Designing a nanobody against an HK97-gp10 family protein

The site on this target, an HK97-gp10 family putative phage morphogenesis protein from Christensenella, poses a problem of mixed chemistry. Its helices carry charged side chains close to aromatic and aliphatic ones, beside a methionine-rich loop. A binder has to cover greasy surface without leaving nearby polar groups short of partners. No experiments enter this account: every structure and every effect on binding is a computational prediction.

The target sequence, possibly one domain of the protein, is MRLEVGGLEDMLMSMQQMARVPTTVIDGMLNAEADVIVEAQKESGRRHGLHKTGSMLNSIKKGKAKVGGANAYIDVRPTGRNAESGSLNTEVAFVKEYGARGVPAAPFIQEANEKKADEAAEKAADVYDEWLDSLY

The starting nanobody is QVQLVESGGGLVQPGGSLRLSCAASRSISGIYLWGWYRQAPGKERESVASHRPFRKAKYADSVKGRFTISRDNAKNTVYLQMNSLKPEDTAVYYCTTGSIDDRDPSWGQGTQVTVSS

In silico complex, binder last:
């Protein structure tokens, strides 16, 4: 999953305005967002019973924030191989999310992202506001 | 430096609606706040609605559910939709904006809203 700073509904942050925000602040905003979403996906996976079937939920991590382009982003995804199956944890998560033959879908990622989208945005906004307040 | 021009005020009956507009003379970099304030005669200026980047809009308790702030960034314009107007909403309404480049907020001249029978 790729997280970006600002949604479509917040059009005050144009490309010109983003260029005035230090990359360290953008990095902090993306990390704050990702921390919320990582925990949300693990919680949702536990509600779907996915913590009982190996290391997939524990493998969910944030990547390194990518800043300095027109779009800043951070990825949240399962990492590494599953200790039980030997499959990539991204593949294990995909099968659980969308289902397969004989495996009903358990959309723990979509549920987590929808449930915690507002909280993730608020945490990123806290980072922005802290920086803005430091200017005065 | 930047000019803010409010429009859309007028005389309206109780229960009516108005949409106020606030146009900036040019694009403003680093906006951290758009706001609407009002001042009735003999009263202090009060915040009505405000919007910060990455946050939901905030409203005074007296206008929640009736007023909505919105914006059109392509036109450098912010709006205040006022529904279910009451005589208590009678005031001069001012638009304001804060910018990273300017420590003091910019203010418009104001637009009169009168709600009476």
């Amino acid at each position: 999953m790729r997280l970006e700073v600002g949604g479509l509904e917040d059009m005050l942050m144009s490309m010109q305005q983003m260029a005035r925000v230090p990359t360290t602040v953008i990095d902090g905003m993306l990390n704050a967002e990702a921390d919320v979403i990582v925990e949300a996906q693990k919680e949702s996976g536990r509600r779907h019973g996915l913590h009982k079937t190996g290391s997939m939920l524990n493998s969910i991590k944030k990547g390194k924030a990518k800043v300095g382009g027109a779009n800043a982003y951070i990825d949240v995804r399962p990492t590494g191989r599953n200790a039980e199956s030997g499959s990539l944890n991204t593949e294990v998560a995909f099968v659980k999310e969308y289902g397969a033959r004989g495996v009903p879908a358990a959309p723990f990622i979509q549920e987590a992202n929808e449930k915690k989208a507002d909280e993730a945005a608020e945490k990123a906004a806290d980072v922005y506001d802290e920086w803005l307040d430091s200017l005065y | 430096q930047v000019q803010l021009v409010e429009s859309g005020g007028g005389l309206v009956q109780p229960g009516g609606s108005l949409r106020l507009s606030c146009a900036a003379s040019r694009s403003i970099s680093g906006i951290y706040l758009w706001g609407w304030y009002r001042q009735a005669p003999g009263k202090e200026r009060e915040s009505v609605a405000s919007h910060r980047p990455f946050r939901k809009a905030k409203y005074a308790d007296s206008v929640k559910g009736r007023f909505t702030i919105s914006r059109d960034n392509a036109k450098n314009t912010v709006y205040l939709q006022m529904n279910s107007l009451k005589p208590e909403d009678t005031a001069v309404y001012y638009c304001t904006t804060g910018s990273i480049d300017d420590r003091d907020p910019s203010w418009g001249q104001g637009t009169q809203v009168t709600v009476s029978s």

Residues are numbered sequentially along each chain, not by an antibody scheme. Mutations are always in the binder, and each variant is compared with the working design, the best so far.

Variant Y32N has lower predicted affinity than the starting design. In CDR1, Y32 rests against the target's L132 and Y136. Asparagine is probably too small and polar to replace that ring, although the variant gives no reliable pose to inspect.

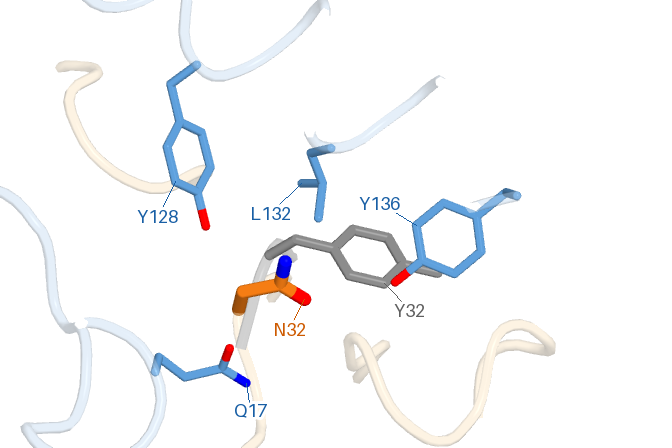
Y32N is shown with target Q17, Y128, L132 and Y136, the old side chain in gray, the new in orange and target residues in blue. Dashes in these pictures mark polar contacts in a single prediction; the text counts only contacts that most of the models share.

When you put I28T and I31V into CDR1, predicted affinity rises sharply. The backbone hydrogen bond to target Q17 passes from position 28 to position 31, leaving T28 only grazing Q17. Smaller side chains may let the loop settle better, but neither mutation can take the credit alone. Both enter the working design.

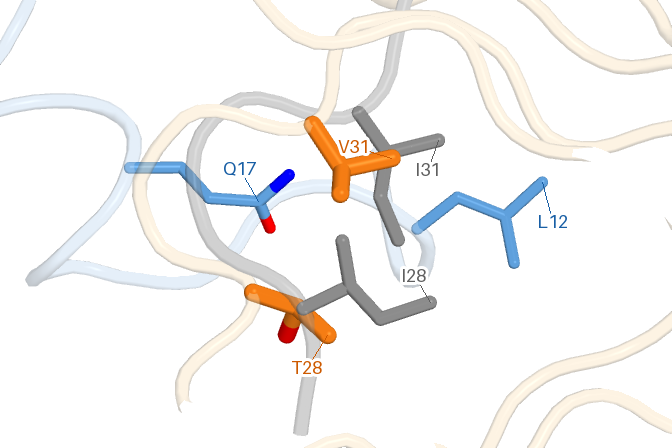
I28T and I31V are shown with target L12 and Q17.

S29D in CDR1 is predicted to weaken binding greatly. S29 lies against target Q16 and hydrogen-bonds to target R20, whereas D29 merely brushes target Q17. The binder's I100 and R103 also lose contacts with target Y136. Aspartate might seem a natural partner for arginine, but in this setting the pair does not form.

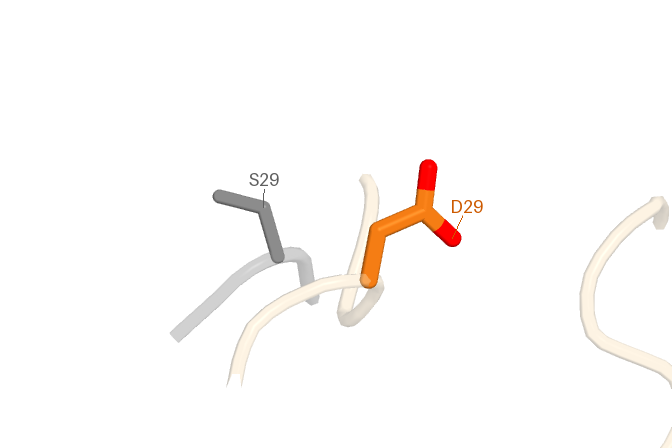
S29D is shown with the old binder laid onto the new pose and no target residue near enough to draw.

For variant L33Y, predicted affinity is similar. Neither side chain at this CDR1 position touches the target consistently, which may explain the indifference, though binder R103 slips off target Y136. The working design keeps L33.

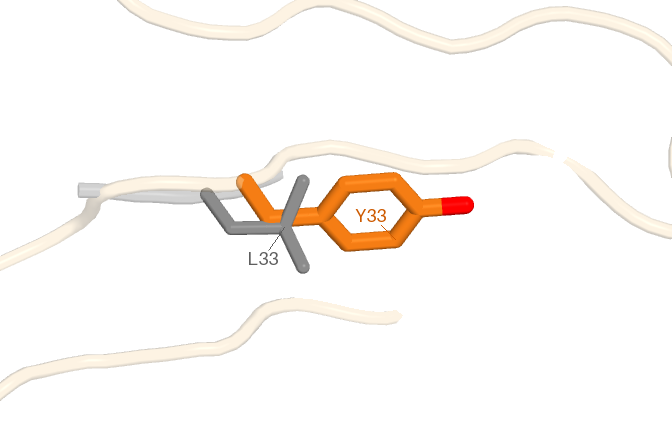
L33Y is shown with no target residue near enough to draw.

With S29G in CDR1 and D102N in CDR3, predicted affinity falls steeply. Glycine gives up the serine's contacts with target Q16 and R20, while position 102 stays marginal. Binder V31 and I100 lose their backbone hydrogen bonds, and a new salt bridge from binder R52 to target D133 does not compensate. The missing hydroxyl is a plausible cause, but D102N may contribute.

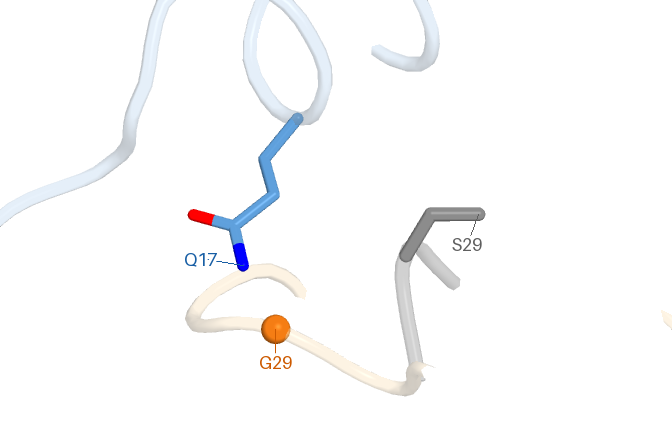
S29G is shown with target Q17, the old binder laid onto the new pose.

K56R in CDR2 is predicted to weaken binding severely. K56 forms a salt bridge with target D118, and the arginine variant has no dependable pose. The charge is unchanged, so the bulkier guanidinium group may be the difficulty.

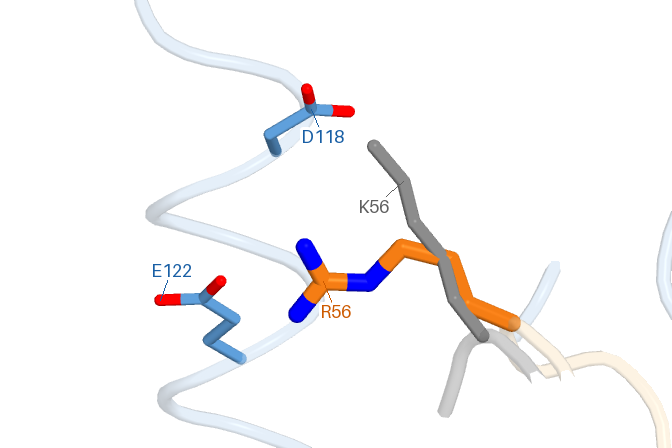
K56R is shown with target D118 and E122, the variant laid onto the earlier pose.

Variant R55I with I100N has far lower predicted affinity. In CDR2, R55 pairs with target D126 and D129; in CDR3, I100 nestles against target R20, W131 and L135. The mutations remove a charge facing acids and put an amide against greasy surface. Either could be costly, and the resulting pose is uncertain.

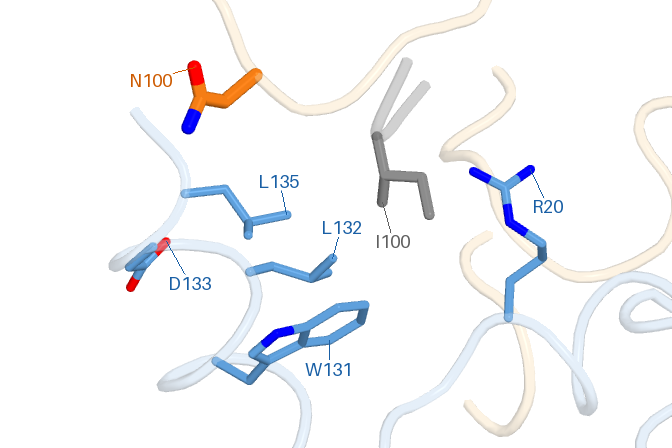
I100N is shown with target R20, W131, L132, D133 and L135, the variant laid onto the earlier pose.

When you put D101K into CDR3, predicted affinity drops a long way. D101 makes a salt bridge with target R20, so lysine presumably turns attraction into repulsion. The model finds no convincing placement for this variant.

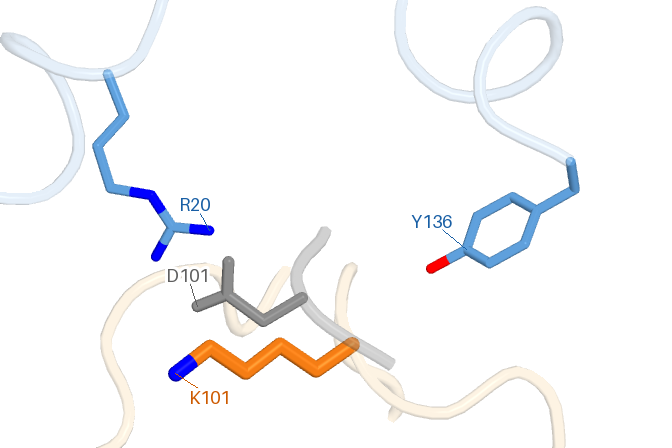
D101K is shown with target R20 and Y136.

P53N in CDR2 is predicted to strengthen binding greatly. Asparagine retains the proline's packing against target M13 and Y128 and adds a hydrogen bond to Y128, which binder Y32 now also touches. The gain plausibly comes from supplying a polar partner without sacrificing fit. N53 joins the working design.

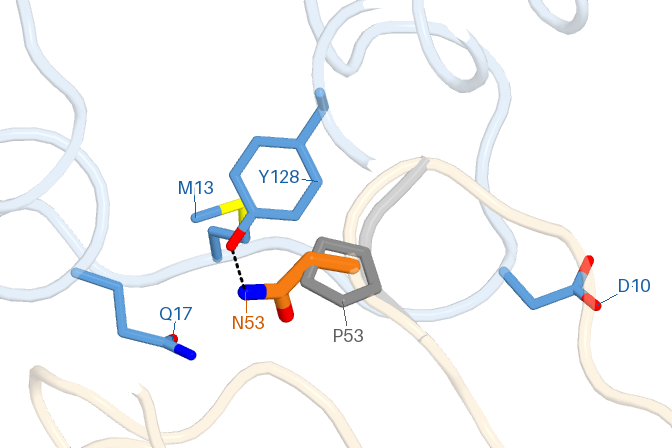
P53N is shown with target D10, M13, Q17 and Y128.

Variant D101S has lower predicted affinity. The salt bridge to target R20 becomes a hydrogen bond, and binder S29 and V31 lose their hydrogen bonds, despite fresh packing on target Q16 and Q17. Taken with D101K, this suggests that negative charge matters here, and that removing it costs less than reversing it.

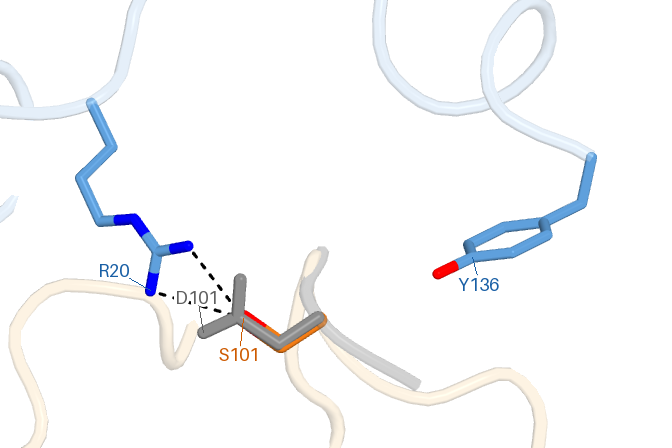
D101S is shown with target R20 and Y136.

With T28G in CDR1 and F54Y in CDR2, predicted affinity falls sharply. T28 has little contact to lose, but F54 sits among target V5, G6, M13, M18, M29, A125 and Y128. Tyrosine leaves the methionines and hydrogen-bonds to target D129 as the binder shifts. That points toward F54Y, though this pair alone cannot settle it.

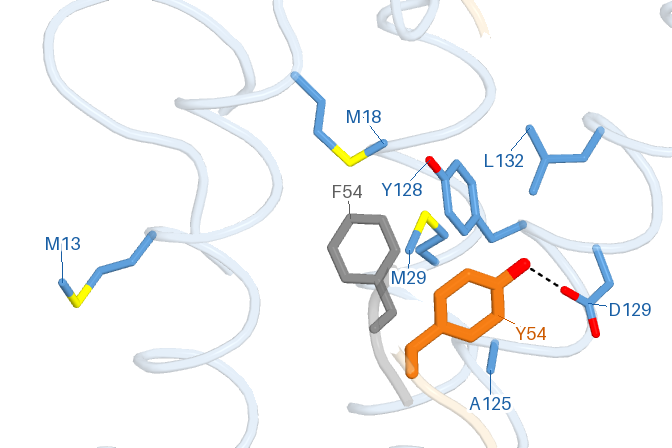
F54Y is shown with target M13, M18, M29, A125, Y128, D129 and L132.

R55N in CDR2 with I100Q in CDR3 is predicted to weaken binding heavily, and no trustworthy pose emerges. R55 by now reaches target E122 as well as D126 and D129. Neutral amides probably replace neither those salt bridges nor the nonpolar packing of I100, but the two effects remain entangled.

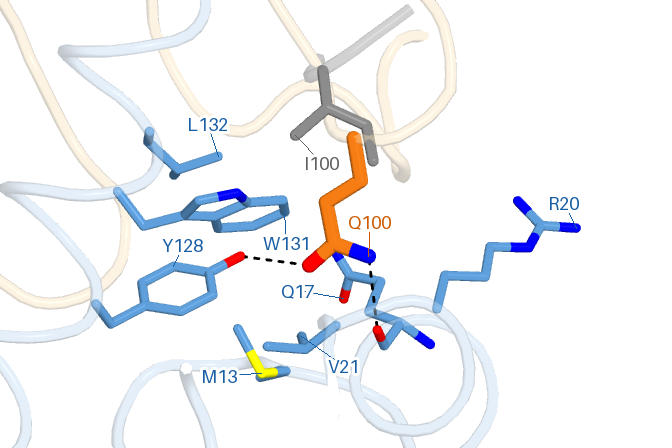
I100Q is shown with target M13, Q17, R20, V21, Y128, W131 and L132.

Variant F54Y, on its own, has far lower predicted affinity. Again the ring abandons target M13, M18 and M29 and hydrogen-bonds to D129, the pose moves, and binder N53 loses target M13. This mutation therefore suffices for a large loss, probably because the greasy pocket accommodates a hydroxyl poorly.

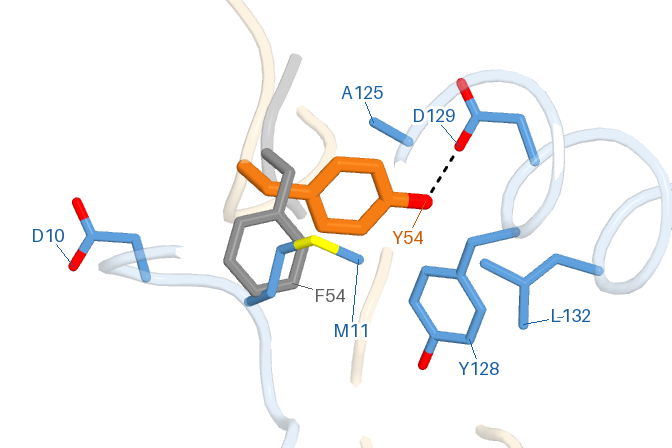
F54Y is shown with target D10, M11, A125, Y128, D129 and L132, the old binder laid onto the new pose.

When you put S29D and V31I into CDR1, predicted affinity holds. This time D29 does form a salt bridge with target R20, while binder positions 31 and 71 lose hydrogen bonds to target Q17, perhaps an even trade. The contrast with S29D alone could reflect I31, N53 or both, so aspartate's effect seems to depend on its surroundings. The working design is unchanged.

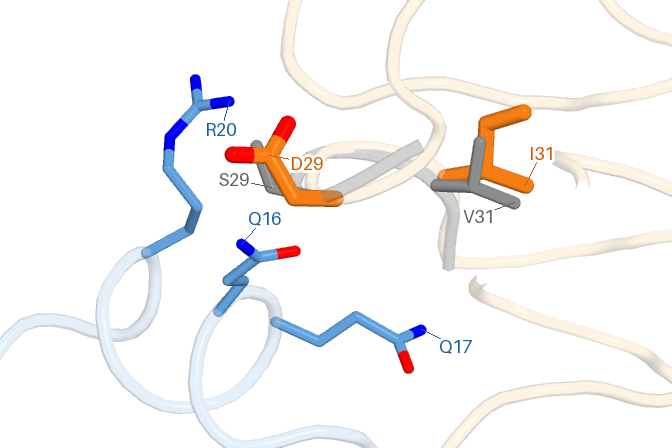
S29D and V31I are shown with target Q16, Q17 and R20.

N53V in CDR2 with D102W in CDR3 is predicted to weaken binding greatly. Valine loses the packing on target M13 and Y128 and the hydrogen bond to Y128, and the binder moves. Tryptophan, like the aspartate before it, only skims target Y136. The contacts implicate position 53 without clearing D102W.

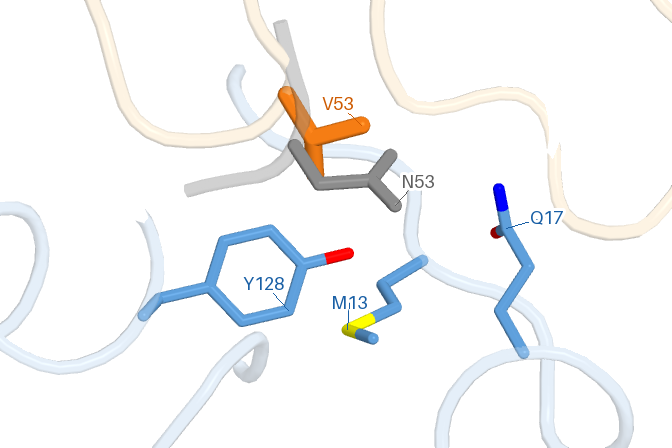
N53V is shown with target M13, Q17 and Y128.

Variant N53F with R103P has much lower predicted affinity. Phenylalanine still covers target M13 and Y128 but cannot make the hydrogen bond, and neighboring F54 loses target M18. In CDR3, proline gives up the arginine's contact with target Y136 and may constrain the loop. Either mutation could be responsible.

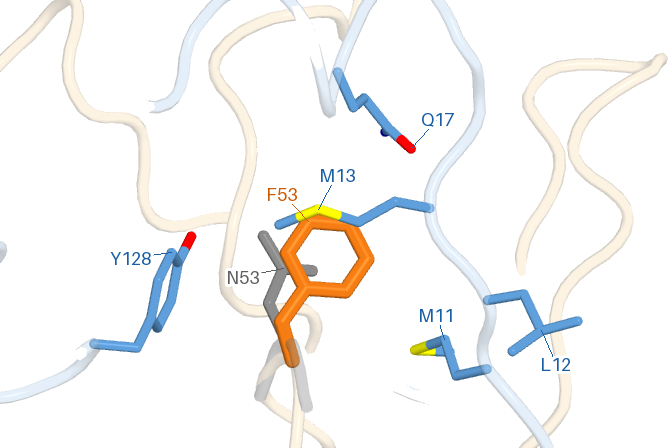
N53F is shown with target M11, L12, M13, Q17 and Y128.

With G30W in CDR1 and I100Y in CDR3, predicted affinity falls steeply. W30 leans on target R20, and Y100 extends the isoleucine's contacts to target L132 and Y128, hydrogen-bonding to the latter. However, binder D101 loses its salt bridge to R20, and binder A57 its backbone hydrogen bond to target D10. The large rings may disrupt more than they add.

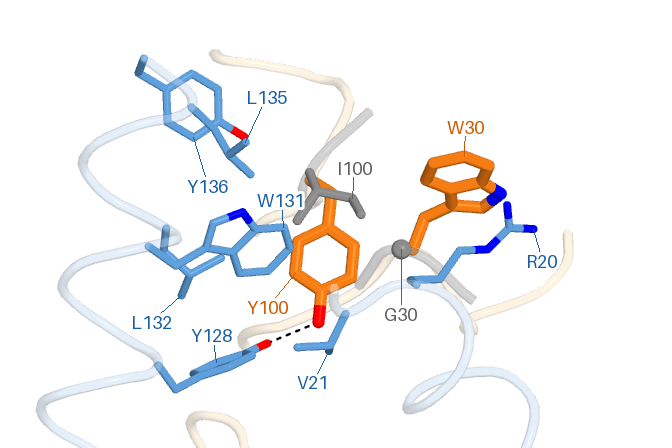
G30W and I100Y are shown with target R20, V21, Y128, W131, L132, L135 and Y136.

The best design overall carries I28T, I31V and P53N. Its modelled interface is confident, and it is predicted to bind far better than the start.

Its sequence is QVQLVESGGGLVQPGGSLRLSCAASRSTSGVYLWGWYRQAPGKERESVASHRNFRKAKYADSVKGRFTISRDNAKNTVYLQMNSLKPEDTAVYYCTTGSIDDRDPSWGQGTQVTVSS

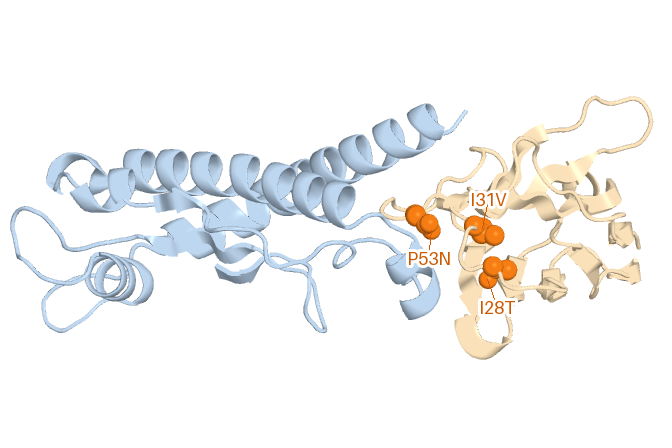
The final complex is shown with the target in pale blue, the binder in pale orange and the side chains that differ from the start as orange spheres.

The predictions favor a binder anchored through CDR2: phenylalanine at 54 in the target's methionine-rich pocket, asparagine at 53 to hydrogen-bond with target Y128, and lysine at 56 facing target D118. Binder R52 and R55 complement the same acidic helix, and I100 covers target W131 and L135, though none of these is tested alone. Around target Q17 and R20, the favored binder residues are T28 and V31 together, serine at 29 and a negative charge at 101, while an aromatic ring at 32 suits target Y128 and L132.

The predictions argue against a hydroxyl on the ring at 54, arginine at 56, a small polar residue at 32, and removing or reversing the charge at 101. They also discourage added bulk that gains contacts while existing polar pairs come apart.